# A nanobody against an archaeal DUF5678 protein

Our target is a DUF5678 domain-containing protein, or possibly one domain of it, from Thermoplasmatales archaeon I-plasma. The site spans its N-terminal tail, the following helix, and residues toward the C-terminus.

The target sequence: MTMQIPLEVLEDFTEYAKNAEYANSIYQELKGHVGYFVAIAEGRILGYSSDKEELTEKFGNIKGVYIDLITPENLIWIL

Our starting nanobody, the first lead: QVQLQESGGGVVGPGGSLRLACAFSGRRFSRYFAAWFRQTPGEERDFVAAIAPSGNLTSYGDFVEGRFTITRDNAKNTVNLQMNFLKPEDTADYYCAAFRLDLSGEVNFYWGQGTQVTVSS

Numbering is sequential along each chain, rather than by an antibody scheme. Every complex here is a computed model, and every outcome a prediction rather than a measurement.

## Ala52→Asn and Phe109→Pro

We begin with the binder's Ala52, in CDR2, against target Tyr16, and its Phe109, in CDR3, against target Ile5. We would expect this mutant to bind more weakly than the current lead. Asn52 adds target Phe13 and Pro109 shifts to Met3, but neighboring CDR2 residues lose target Trp77 and Ile67, which may explain the cost.

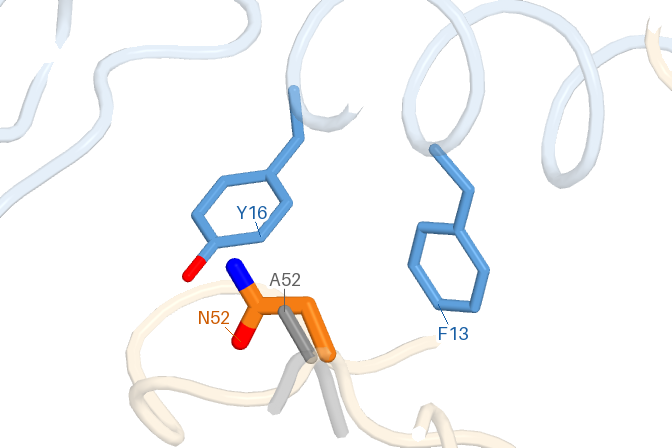
Ala52→Asn near Phe13 and Tyr16, with the old side chain gray, the new one orange and target residues blue. Each close-up shows one of several predicted models, with close polar atoms joined by dashes; a bond that most other predictions lack is treated as absent in the text.

## Arg31→Asn, Pro53→Val and Phe99→Tyr

Binder Arg31, in CDR1, hydrogen-bonds to the target's backbone at Ile78 and Leu79. Pro53 rests on target Tyr16 and Trp77, and Phe99 on Ile5 and Phe13. The prediction is strongly unfavorable. No reliable complex emerges; perhaps Tyr99's hydroxyl suits its greasy surroundings poorly.

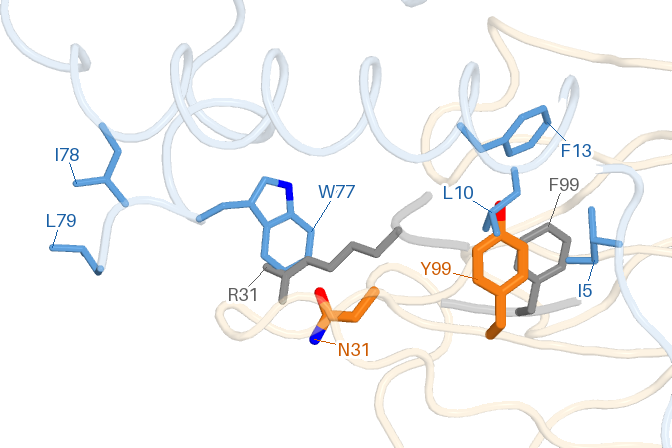
Arg31→Asn and Phe99→Tyr with target Ile5, Phe13, Ile78 and Leu79.

## Phe33→Asp and Leu101→Gln

The binder's Phe33 meets target Phe13, Tyr16 and Trp77, while its Leu101 covers Phe13 and Thr14. These mutations are expected to weaken binding. Asp33 keeps only Phe13, and Gln101 merely grazes Thr14. Polar groups probably serve this hydrophobic patch badly.

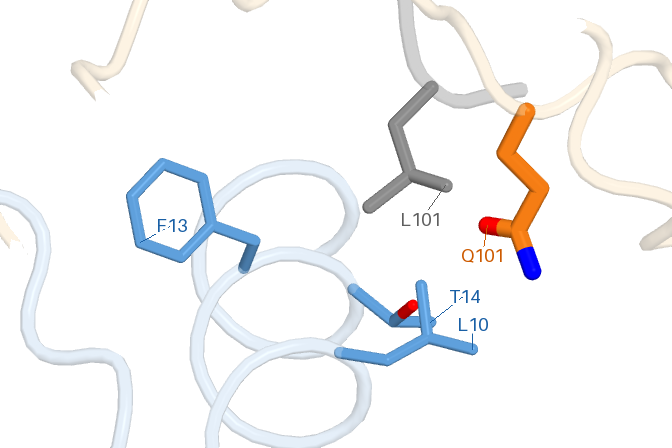
Leu101→Gln beside target Leu10, Phe13 and Thr14.

## Ile51→Gly and Ser54→Ala

Binder Ile51 just brushes target Phe13. Ser54 hydrogen-bonds with target Tyr16, Lys52 and Ile67 and leans on Asp68. This CDR2 pair weakens predicted binding. Ala54 retains only a backbone bond to Tyr16, and binder Asn56 loses its contacts. Removing Ile51's side chain may also unsettle the loop.

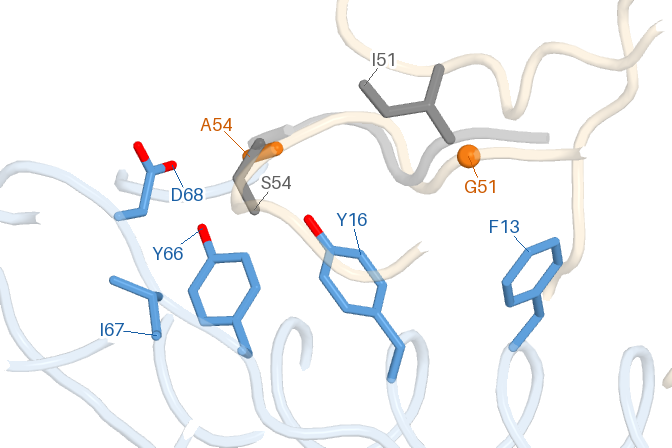
Ser54→Ala and Ile51→Gly with target Phe13, Tyr16, Ile67 and Asp68.

## Arg31→Leu, Leu57→Phe and Leu103→Val

Binder Arg31 holds the target's C-terminus, Leu57 lies against target Asp12, Phe13 and Tyr16, and Leu103 against Ala17 and Lys18. Of the two designs, the current lead is by far the better predicted binder. The mutant finds no convincing placement, so contacts cannot tell us why.

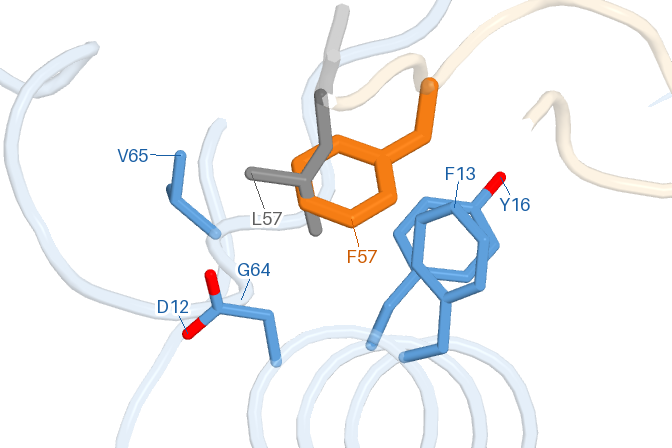
Leu57→Phe near target Asp12, Phe13 and Tyr16.

## Arg100→Thr and Leu101→Ile

In the binder's CDR3, Arg100 has no lasting contact, while Leu101 touches target Phe13 and Thr14. We would expect this mutant to bind more tightly, and it becomes the current lead. Thr100 stays off the target; Ile101 meets Leu10 and Phe13. Its branched shape may fit the helix better, though either mutation could be responsible.

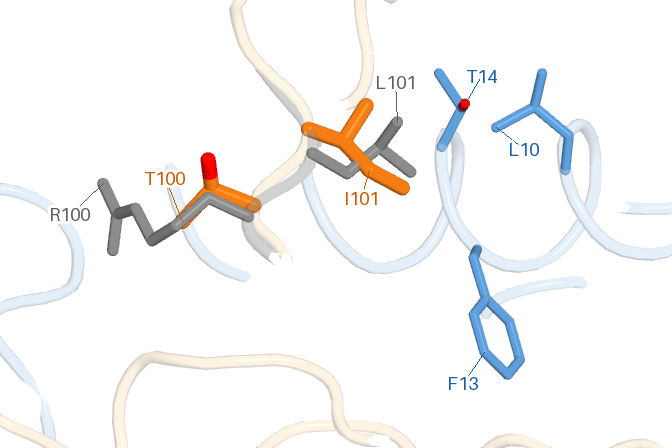
Leu101→Ile and Arg100→Thr with target Leu10, Phe13 and Thr14.

## Asn56→Asp, Thr58→Val and Val107→Leu

Binder Asn56 bonds to the backbone of target Val65 and touches Ile67. Thr58 has no steady partner, and Val107 meets target Thr2 and Leu10. The computed effect is unfavorable. Asp56 trades its contacts for a salt bridge with target Lys52, Val58 stays unengaged, and Leu107 loses Thr2. The charge pair apparently cannot compensate.

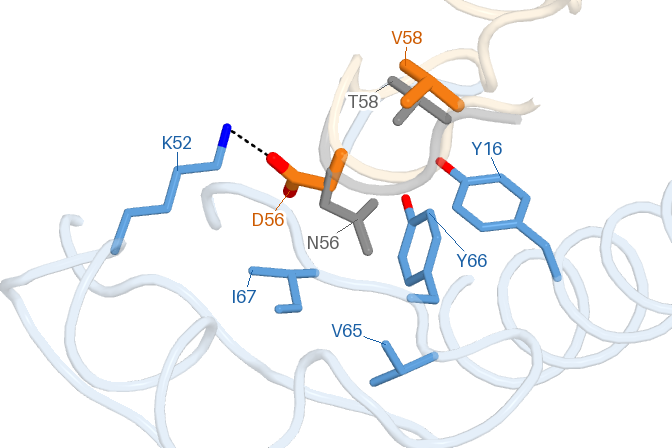
Asn56→Asp and Thr58→Val with target Lys52, Val65 and Ile67.

## Ala50→Val, Ala52→Leu and Ile101→Trp

The binder's Ala50 and Ala52 face target Phe13 and Tyr16 respectively, and its Ile101 faces Leu10 and Phe13. These mutations are expected to weaken binding greatly. No trustworthy complex forms. Every replacement is larger, so crowding against the helix is plausible.

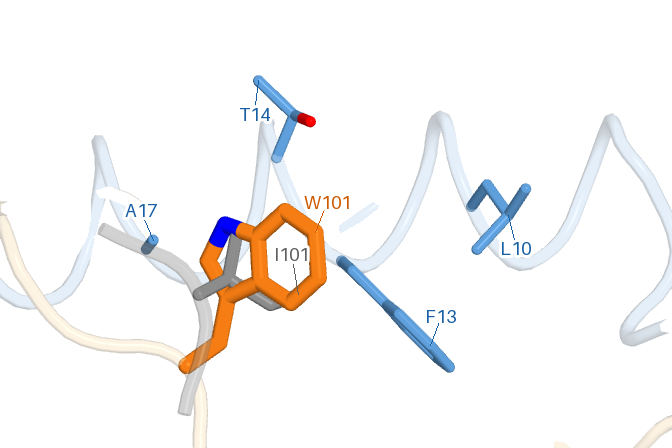
Ile101→Trp beside target Leu10, Phe13, Thr14 and Ala17.

## Phe33→Pro, Ser54→Tyr and Phe99→Val

Binder Phe33 and Phe99 flank target Phe13, while Ser54 makes its hydrogen bonds around target Tyr16. Changing all three sharply weakens predicted binding. The placement becomes uncertain, possibly because aromatic packing disappears while a ring enters a tight turn.

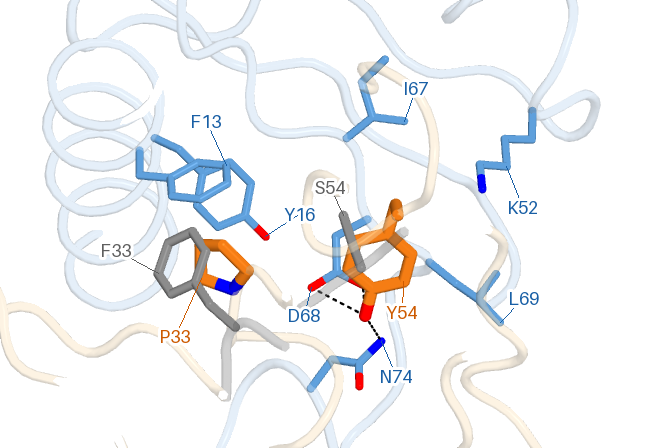
Ser54→Tyr and Phe33→Pro with target Phe13, Tyr16, Lys52 and Asp68.

## Arg28→Gly, Arg31→Gly and Asn56→His

In the current lead, Arg28 bonds to the backbone of target Ile78, Arg31 to that of Glu73 and Ile76, and Asn56 to that of Val65. Between lead and mutant, the prediction favors the lead. Both glycines let go, and His56 touches target Lys52 and Ile67 without the hydrogen bond. Those lost anchors probably matter.

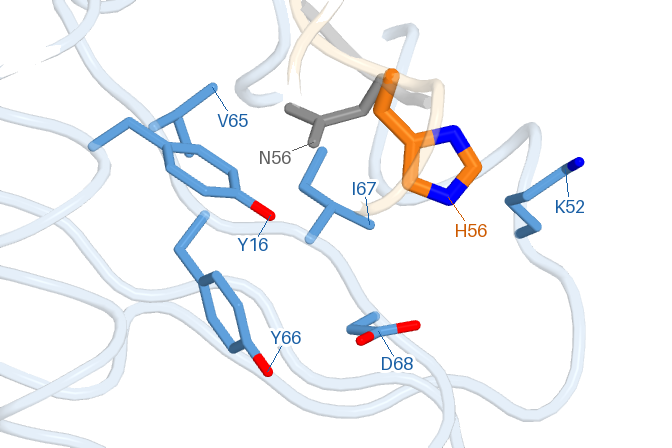
Asn56→His near target Lys52, Val65 and Ile67.

## Arg31→Asp and Leu57→Arg

Again we change binder Arg31, which also rests on target Trp77, now together with Leu57, beside target Asp12, Phe13 and Tyr16. We would expect this mutant to bind about as tightly, so the current lead stays. Asp31 disengages, while Arg57 forms a salt bridge with target Asp12 and bonds to the backbone of Gly60 and Ile62. Gains and losses may cancel.

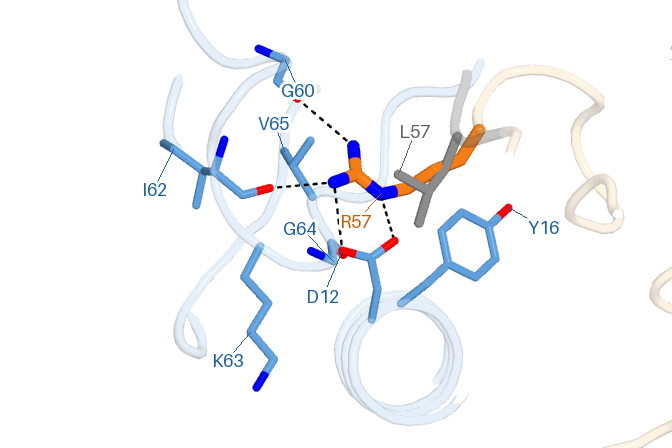
Leu57→Arg with target Asp12, Tyr16, Gly60 and Ile62.

## Ser54→Gly and Phe109→Pro

Binder Ser54 uses both side chain and backbone around target Tyr16, Lys52 and Ile67; Phe109 sits on target Ile5. The prediction is favorable, and both mutations enter the current lead. Gly54 keeps the backbone bonds to Tyr16 and Lys52, perhaps adopting a turn that alanine resists. Pro109 and framework Phe37 meet target Met3, and framework Arg45 reaches Met1. Pro109 also appeared in a mutant predicted to be weaker, so context matters.

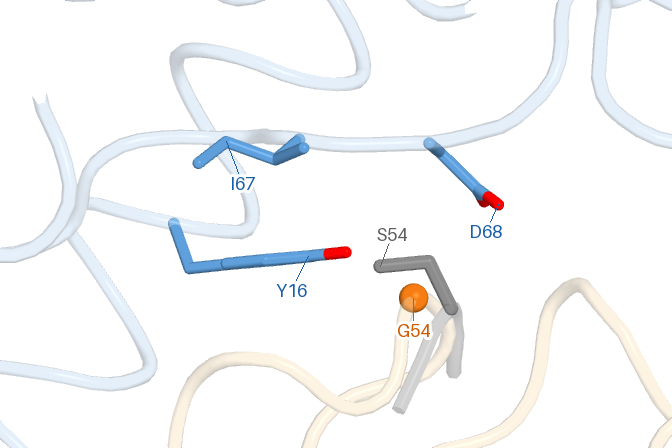
Ser54→Gly near target Tyr16, Ile67 and Asp68.

## Leu57→Phe and Phe99→Tyr

Binder Leu57 still borders target Asp12, Phe13 and Tyr16, and Phe99 now covers target Met3, Ile5 and Phe13. This pair is expected to weaken binding severely. No dependable complex appears. Each mutation featured in an earlier collapse, so both are suspect, but neither is isolated.

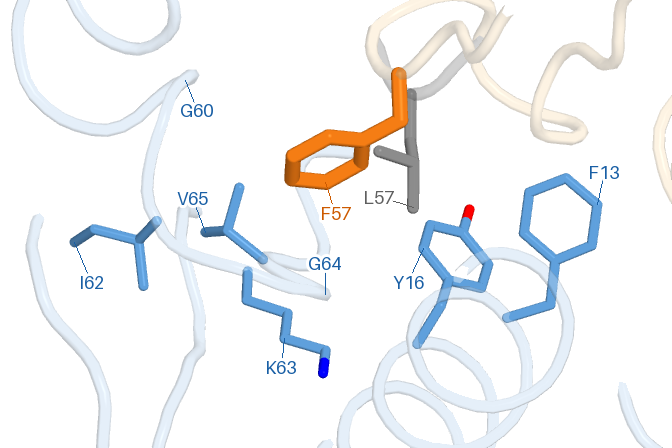
Leu57→Phe with target Phe13, Tyr16, Gly60 and Val65.

## Ala52→Asn and Asn56→Tyr

The binder's Ala52 touches target Tyr16, and its Asn56 engages Val65 and Ile67. These CDR2 mutations leave predicted binding about as it is, and the current lead stands. Tyr56 lies along target Val65 and Ile67, bonding to both backbones. But Asn52 only skims the helix, binder Gly54 loses its bond to Tyr16, and Leu57 leaves Asp12, possibly offsetting the gain.

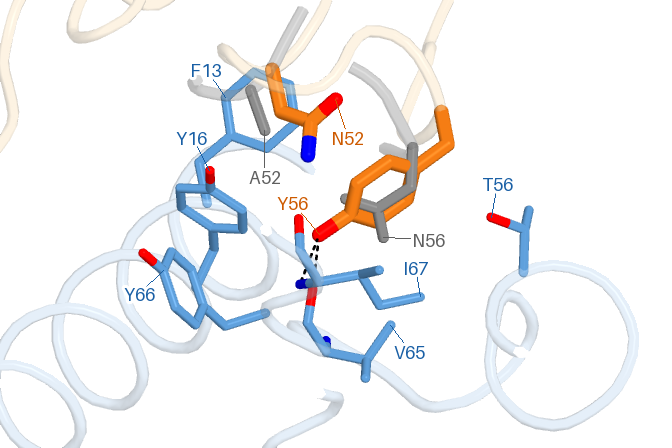
Asn56→Tyr and Ala52→Asn with target Phe13, Tyr16, Val65 and Ile67.

## Ala52→Asn, Asn56→Tyr and Leu57→Ser

We repeat that pair and also change binder Leu57, the neighbor of target Asp12, Phe13 and Tyr16. Of the two designs, the mutant is the better predicted binder and becomes the current lead. Ser57 hydrogen-bonds to target Asp12, Asn52 settles on Phe13, and Tyr56 additionally reaches target Thr56. Binder Arg31 gains a salt bridge with target Asp68.

Only Ser57 separates this mutant from the previous one, so in this background it earns the credit. A small polar side chain probably complements Asp12 and lets the loop settle.

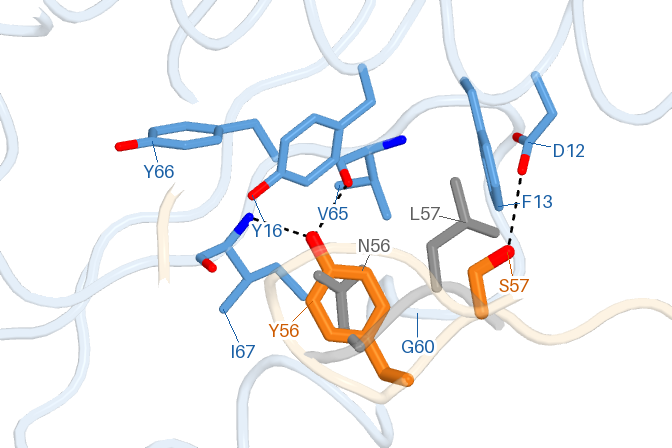
Asn56→Tyr and Leu57→Ser with target Asp12, Phe13, Val65 and Ile67.

## Arg31→Ser and Tyr56→Asn

Binder Arg31 pairs with target Asp68, while Tyr56 spans target Thr56, Val65 and Ile67. We would expect this mutant to bind more weakly, so the current lead remains. Ser31 hardly reaches target Trp77, and Asn56 keeps only the Val65 backbone bond. Losing the salt bridge, the ring's packing, or both is the likely cause.

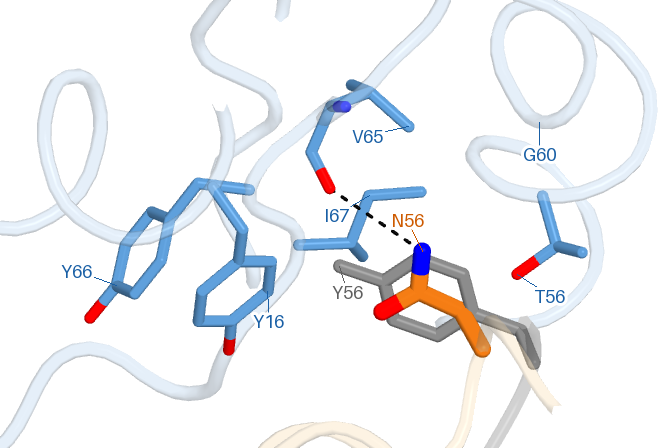
Tyr56→Asn near target Thr56, Val65 and Ile67.

## What this target wants

Our best design carries Ala52→Asn, Ser54→Gly, Asn56→Tyr, Leu57→Ser, Arg100→Thr, Leu101→Ile and Phe109→Pro. Its interface is modeled confidently, and it is predicted to bind far better than the starting nanobody.

Its sequence: QVQLQESGGGVVGPGGSLRLACAFSGRRFSRYFAAWFRQTPGEERDFVAAINPGGYSTSYGDFVEGRFTITRDNAKNTVNLQMNFLKPEDTADYYCAAFTIDLSGEVNPYWGQGTQVTVSS

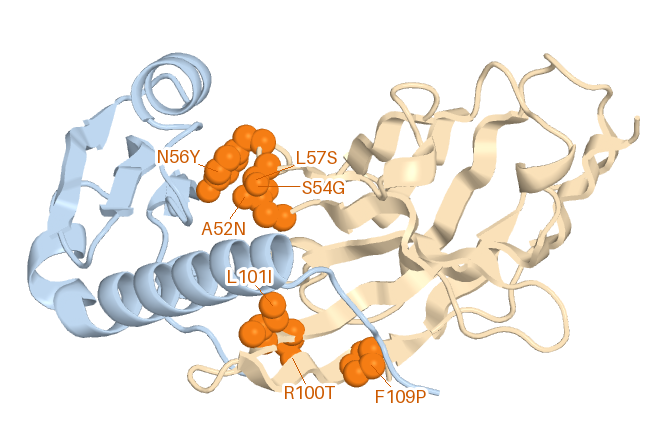
The final complex, with the target pale blue, the binder pale orange and side chains that differ from the start as orange spheres.

The predictions favor a hydrophobic core around target Phe13, with phenylalanines at binder positions 33 and 99, a small alanine at 50 and isoleucine at 101. Binder Phe37, Val107, Pro109 and Trp111 offer the target's N-terminal tail a nonpolar surface around Met3.

In CDR2, they favor Gly54 in the turn, Tyr56 along target Val65 and Ile67, and polar Ser57 facing target Asp12, accompanied by Asn52. In CDR1, long, positive Arg31 reaches target Asp68.

They disfavor polar replacements in the core, added bulk against the helix, phenylalanine at binder position 57, tyrosine at 99, and stripping the CDR1 arginines. Because these mutations came in groups, each warning applies most firmly to the combinations we have seen.